The target was Protein yippee-like, with this sequence: MRSNIKIKKDKYKSSRGSHSRILNISCRKCESFVLTYQKDGPGNLRRLYLDRIFSPKNLTDLGKKSIKEISLLKCKKCDETLGNAYIYEKENRKAFRLYQDSIIKKIRKLKEK

The starting binder was a 70-residue miniprotein: DEALEDAIDDFLMKVWASPFKGVADQFFDDYYAEVEAAGNPTDRQKDRIFMRLFRKFMRDLRRAIREANQ

Predicted starting complex, target first:
């Protein structure tokens, strides 16, 4: 059974999902899949908010943990470090700060083709 | 550059909440279309795409505001 990915609507999004995109994030070094993410606008993806990660489950489960329990974001296949966890103070949100050029992003189609 | 990106994101959220959201939607569509067309662009390449399209968005937004005030 394929999971349905729906655009999250919360205080960090001001309208329907028309300007949000679901992205597949891959490791730039080895191109293996890392996570699926909701981006609520254009721009470089430098900060990954944990509350916007849809999969895999081990990463979505991190959203409920304290920042002290969250370490580095790593590629499962090649063990490359992709970024570090921190609190984005302006919005008081847990996030991964991505290292420069650590990832590849692709728009995920919401329906299988 | 993070401070600038944050300020632009804040501004875009305000345009989203305004009658001019369609201009911001066009910017979003154009950005993602160009990034996809570039394959696996580097962060620098994405920055160049973003800034060029953001300047166009600002021009389009100013035009839309002027037209609404006439």
């Amino acid at each position: 059974m394929r999971s349905n990915i729906k655009i999250k609507k919360d205080k960090y999004k001001s309208s329907r999902g028309s300007h949000s995109r679901i992205l597949n994030i891959s490791c730039r070094k080895c191109e293996s899949f890392v996570l699926t993410y909701q981006k609520d606008g254009p721009g470089n993806l430098r900060r990954l908010y944990l509350d916007r990660i849809f999969s895999p489950k081990n990463l979505t489960d991190l959203g409920k943990k304290s920042i002290k329990e969250i370490s580095l974001l790593k590629c499962k296949k090649c063990d490359e470090t992709l970024g570090n966890a921190y609190i984005y103070e302006k919005e008081n949100r847990k996030a991964f700060r991505l290292y420069q050029d650590s990832i590849i992003k692709k728009i995920r189609k919401l329906k299988e083709k | 550059d993070e401070a600038l990106e944050d300020a632009i994101d804040d501004f875009l959220m305000k345009v989203w909440a305004s009658p001019f959201k369609g201009v911001a939607d066009q910017f979003f569509d154009d950005y993602y279309a160009e990034v996809e067309a570039a394959g696996n662009p580097t962060d620098r390449q994405k920055d160049r795409i973003f800034m060029r399209l953001f300047r166009k968005f600002m021009r389009d937004l100013r035009r839309a505001i002027r037209e609404a005030n006439q």

All structures and binding effects described here were predicted by computation, not measured.

## Variant 1: position 6

D6→E, in the binder's first helix, was predicted to be very harmful. D6 had formed a salt bridge with target R47 and a hydrogen bond with target Y88, whereas the variant could not be placed reliably. Since glutamate keeps the charge, its extra length was the likely problem. The starting design remained the template, the best design so far.

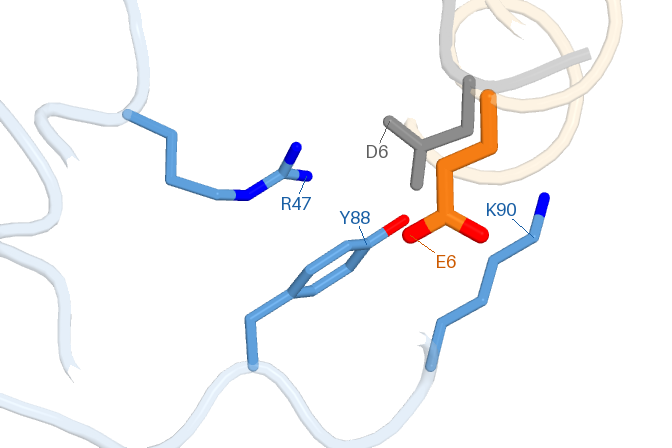
D6→E overlaid on the template's pose near target R47, Y88 and K90, with the old side chain gray, the new one orange and target residues blue. The close-ups each come from a single predicted structure, whose polar contacts are dashed; the discussion ignores those that don't recur across predictions.

## Variant 2: positions 5 and 16

With E5→W + W16→R, computed binding went down. In helix 1, E5 had paired with target R46, and W16 had rested against target H19 and G41, hydrogen-bonding to the histidine. No dependable complex emerged, and neither mutation could be blamed separately.

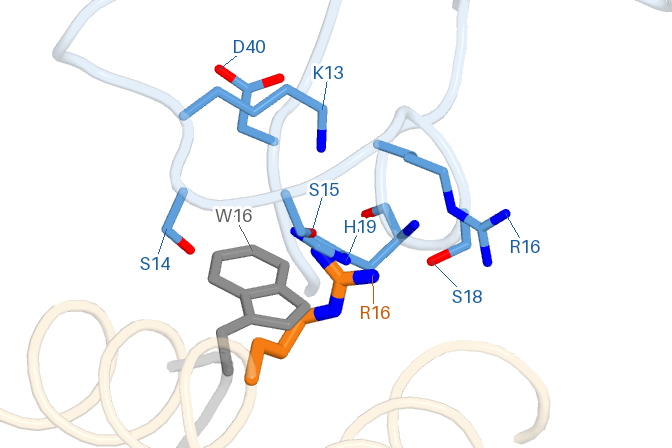
W16→R overlaid on the template's pose near target R16, S18, H19 and D40.

## Variant 3: position 40

N40→W sent computed binding sharply down. This loop asparagine had touched target I104 and hydrogen-bonded to target K106 and, through its backbone, R28. The variant's position was uncertain, perhaps because a bulky indole did not fit where the small amide had.

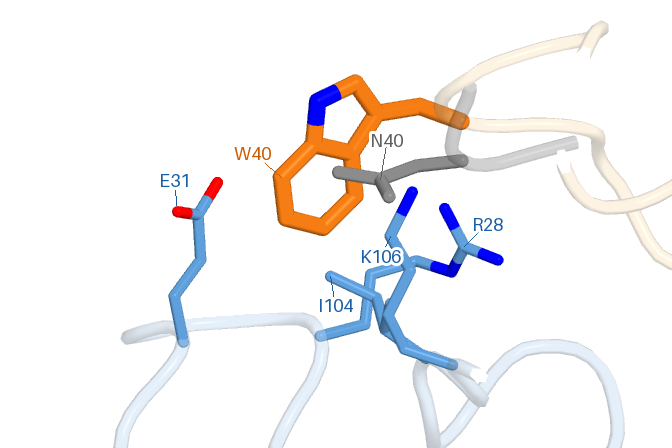
N40→W overlaid on the template's pose near target R28, I104 and K106.

## Variant 4: position 28

F28→A, in helix 2, was predicted to be helpful. The phenylalanine had lain against target H19, G41 and P42, while alanine reached only P42. Binder L12 lost its contact with P42, but binder D25 gained hydrogen bonds to target S18. Removing the ring may have let the helix settle more comfortably. This variant became the template.

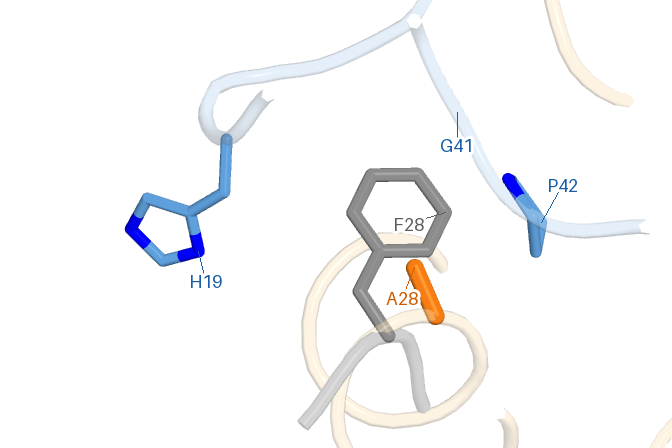
F28→A beside target H19, G41 and P42.

## Variant 5: position 31

Computed binding went down with Y31→R. From helix 2, the tyrosine had covered target P42 and G43 and hydrogen-bonded to the backbone of G43 and N44. Arginine still bonded to that loop, but no longer lay against G43 and brought positive charge near target K105. Either difference could have contributed.

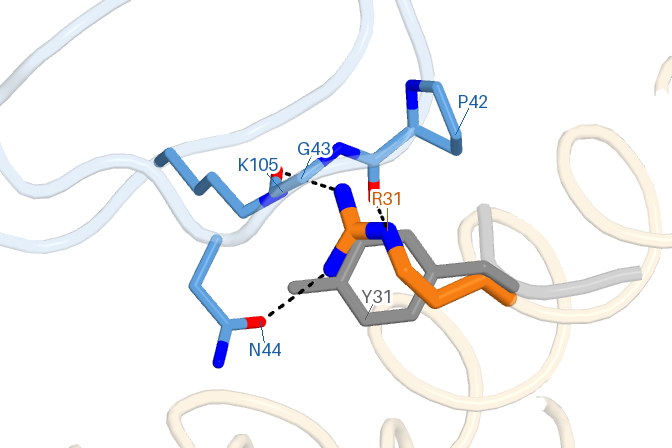
Y31→R beside target P42, G43, N44 and K105.

## Variant 6: positions 10 and 35

D10→W + V35→W was predicted to be harmless, with no clear gain. In helix 1, W10 traded a salt bridge with target K90 for packing against K90 and E91 and a hydrogen bond to Y88. In helix 2, W35 reached target L23, K105 and I107, where valine had only grazed K105. New salt bridges appeared elsewhere, but the binder's loop lost backbone hydrogen bonds, so the effects may have cancelled. Neither mutation was kept.

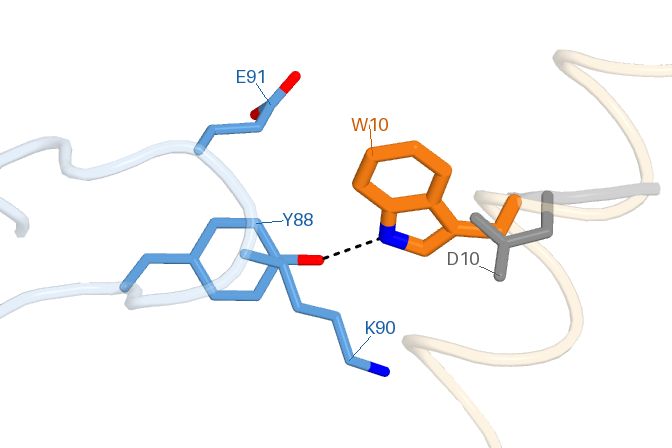
D10→W beside target Y88, K90 and E91.

## Variant 7: position 29

The helix 2 mutation D29→W was predicted to be harmful. A salt bridge with target R21 gave way to packing and a hydrogen bond with target H19, and binder D6 lost its hold on target Y88. The ring's new contacts apparently did not repay those losses.

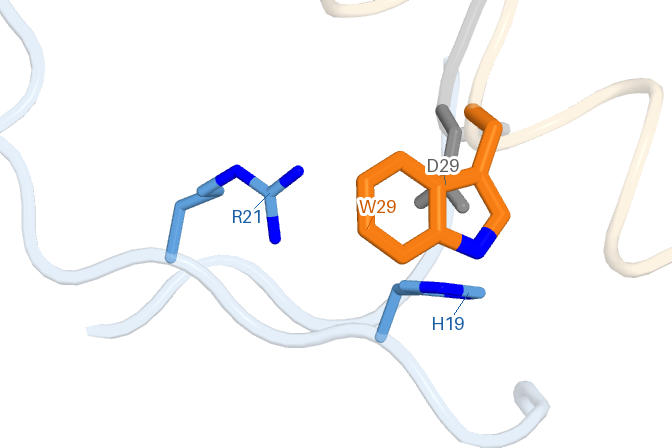
D29→W beside target H19 and R21.

## Variant 8: position 42

T42→Y left computed binding about level. The loop threonine had only brushed target R28 and D101, and tyrosine leaned against both. The added contact brought no evident benefit, and the template kept T42.

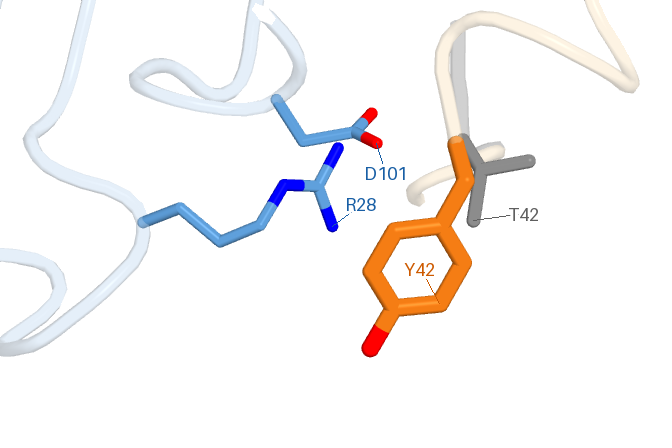
T42→Y beside target R28 and D101.

## Variant 9: position 32

Y32→G brought computed binding down. This helix 2 tyrosine had nestled among target R21, G41, P42 and I107 and hydrogen-bonded to the G41 backbone. The variant had no reliable binding geometry. Glycine removes the whole side chain and tends to loosen helices, and both effects may have mattered.

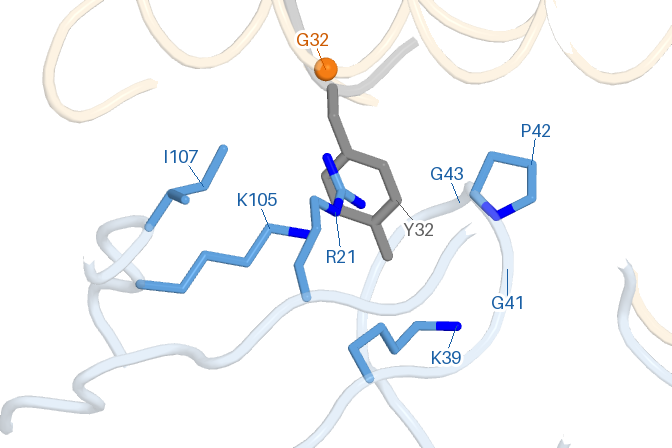
Y32→G beside target R21, G41, P42 and I107.

## Variant 10: position 32

Y32→Q was predicted to be harmful. Glutamine still touched target R21 and I107 and hydrogen-bonded to R21, but gave up G41 and P42. Binder D29 also lost its salt bridge with R21. Together with the glycine result, this suggested that the site favored a broad ring able to span the target's strands and the adjoining loop.

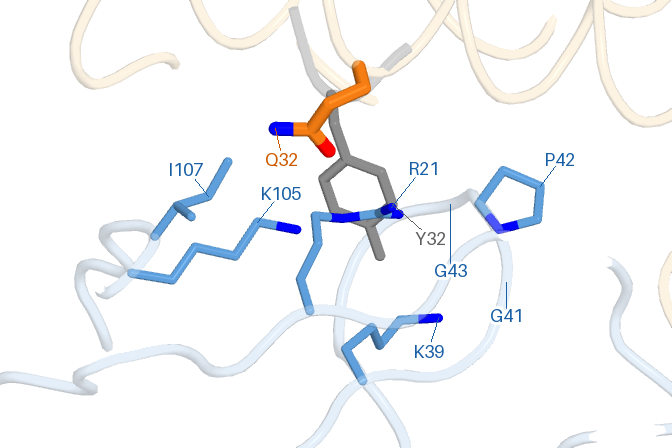
Y32→Q beside target R21, G41, P42 and I107.

## Variant 11: position 50

With F50→E, in helix 3, computed binding went up. Phenylalanine had pressed against target P42 and G43, whereas glutamate scarcely reached G43 and N44. Binder E5 gained a hydrogen bond to the target's N44 backbone, and binder D6 lost contact with target Y88. These contacts did not readily explain the gain, though an acid may have suited this basic surface. The mutation joined A28 in the template.

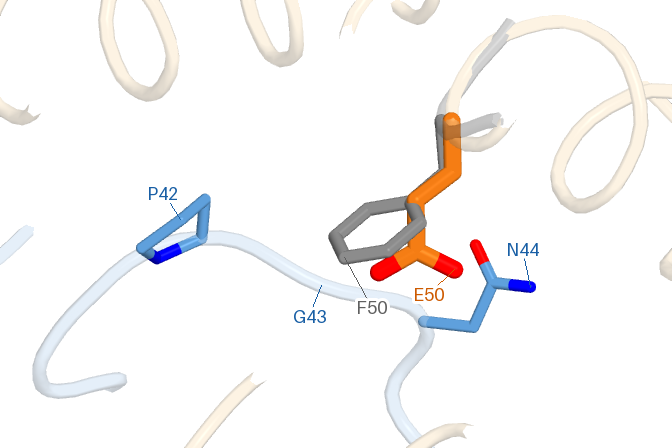
F50→E beside target P42, G43 and N44.

## Variant 12: position 47

D47→N was predicted to be harmless but no improvement. The helix 3 aspartate had made a hydrogen bond to target N44 and a salt bridge with target R46, while asparagine only skimmed N44. Those bonds seemed to be worth little overall, possibly because a charged group must shed water to form them. The template was unchanged.

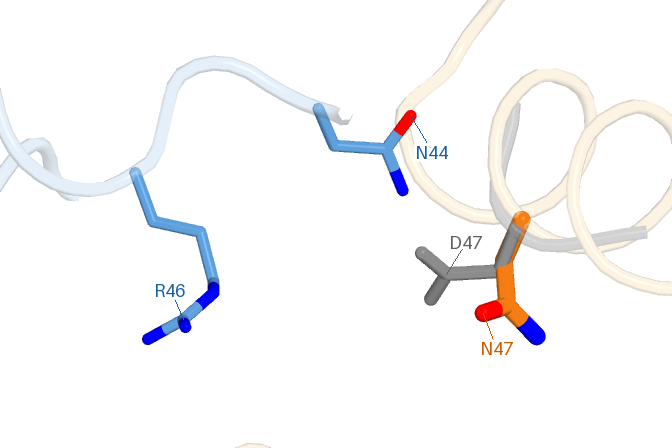
D47→N beside target N44 and R46.

## Variant 13: position 32

Computed binding held roughly steady with Y32→W. Tryptophan kept target R21, P42 and I107 and added L23, K39 and K105, but lost the packing and hydrogen bond at G41. Binder D25 also stopped bonding to target S18. Another aromatic ring could apparently stand in for tyrosine where glycine and glutamine could not. The template retained Y32.

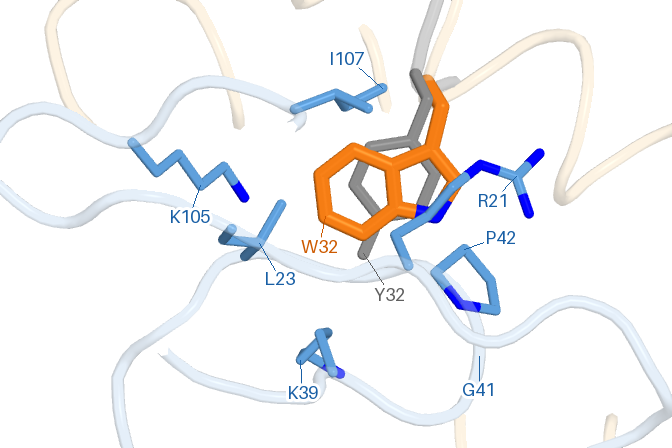
Y32→W beside target R21, L23, K39, P42, K105 and I107.

## Variant 14: position 43

D43→K was predicted to be severely harmful. At the start of helix 3, D43 had sat against target Q100 and D101, forming backbone hydrogen bonds with D101 despite their like charges. Lysine might seem a natural partner for that acid, yet the variant could not be docked with confidence. Local fit, or the target's many positive charges, may have outweighed a single neighboring charge.

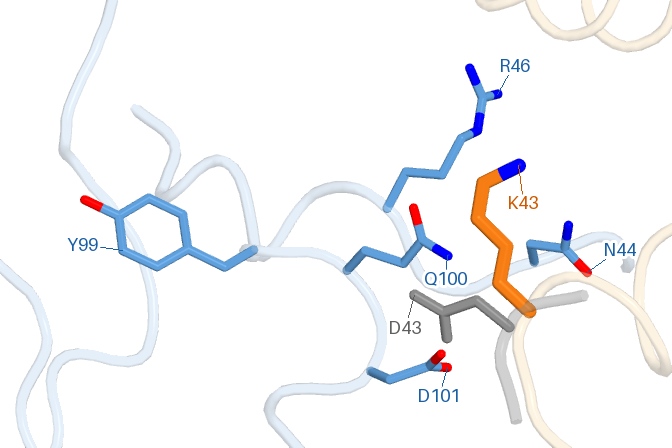
D43→K beside target N44, R46, Q100 and D101.

## Variant 15: position 43

After D43→H, computed binding went down. Histidine touched target N44 and Q100, and its backbone still bonded to D101, but the hydrogen bond to the D101 backbone disappeared. So did the salt bridge between binder D47 and target R46. Both replacements pointed to a preference for a short acidic side chain, and D43 stayed.

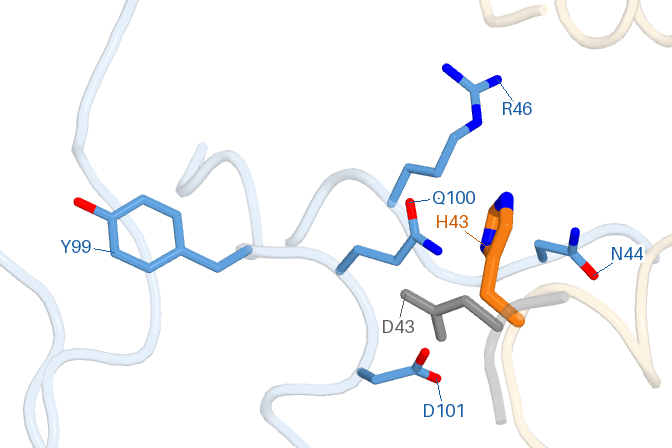
D43→H beside target N44, R46, Q100 and D101.

## Variant 16: positions 5 and 41

E5→F + P41→L was predicted to be helpful. Position 5 exchanged a hydrogen bond to the target's N44 backbone for contact with target R46, and arginine often pairs well with an aromatic face. In the binder's loop, L41 hardly met target R28, to which the proline's backbone had bonded. Binder W16, D25 and A28 gained contacts with target H19, while bonds to target S18 and R21 were lost. Neither mutation was tested alone, so the credit belonged to the pair, and both entered the template.

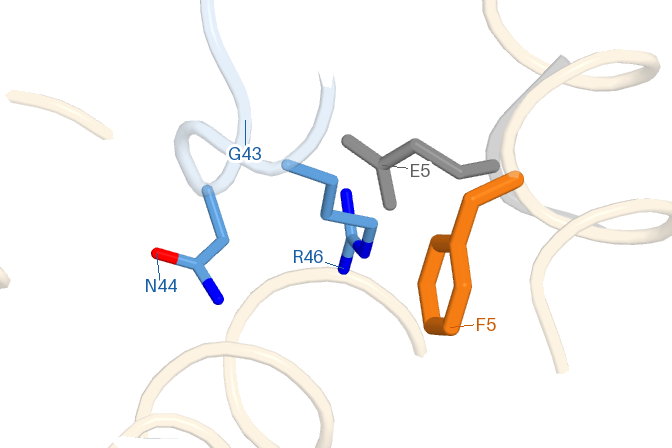
E5→F beside target G43, N44 and R46.

## Variant 17: positions 32 and 47

Computed binding went up with Y32→W + D47→N. W32 preserved the tyrosine's contacts, including the hydrogen bond to target G41, and added packing against target K39 and a bond to the backbone of target H19. N47 replaced a salt bridge to target R46 with hydrogen bonds to N44 and R46. Each mutation alone had been neutral on the previous template, so the gain could have come from their pairing, from the presence of F5 and L41, or from both. The pair was kept.

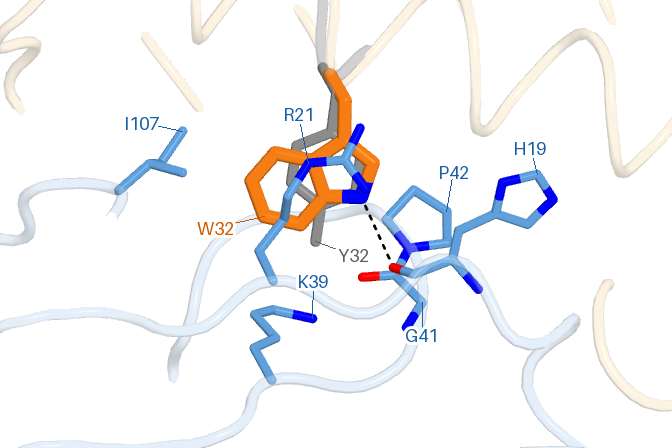
Y32→W beside target H19, R21, K39, G41, P42 and I107.

## What the predictions favored

Variant 17 was the best design overall, with computed binding far above that of the start. It carried E5→F + F28→A + Y32→W + P41→L + D47→N + F50→E, and its interface was predicted with confidence.

Its sequence was: DEALFDAIDDFLMKVWASPFKGVADQFADDYWAEVEAAGNLTDRQKNRIEMRLFRKFMRDLRRAIREANQ

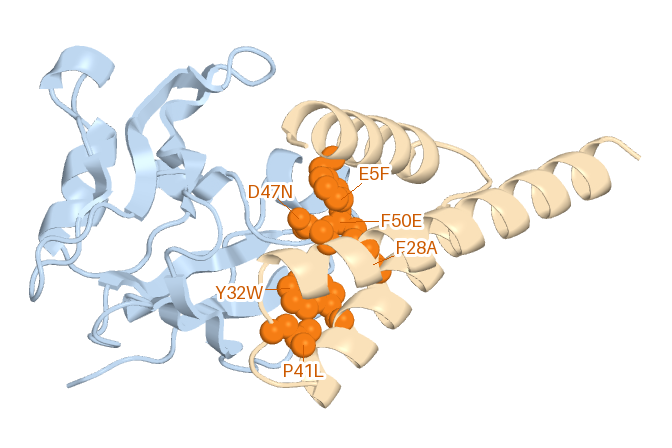
The whole final complex, with the target pale blue, the binder pale orange and side chains that differ from the start as orange spheres.

The predictions favored aromatic side chains at binder positions 31 and 32, where they could both cover the target's G41–N44 loop and hydrogen-bond to its backbone. Tyrosine served at 31, and tyrosine or tryptophan at 32, which also reached target R21 and I107. Beside the same loop, phenylalanine was less favorable than alanine at binder position 28 or glutamate at 50.

Around this center, the modelled binder met a basic surface with acids. Binder E2 paired with target R47 and R97, D6 with target R47, E36 with target R21, D43 with target K105 and E50 with target R46. Aspartate was preferred to the alternatives tried at binder positions 6, 29 and 43. Some acids were replaceable, however: near target R46, binder F5 and N47 were each favored as part of a double mutation.

The predictions argued against lengthening binder D6, putting positive charge at 31 or 43, removing the ring at 32, or placing tryptophan at 29 or 40. Extra bulk at 42, or at 10 and 35 together, added contact without improving computed binding.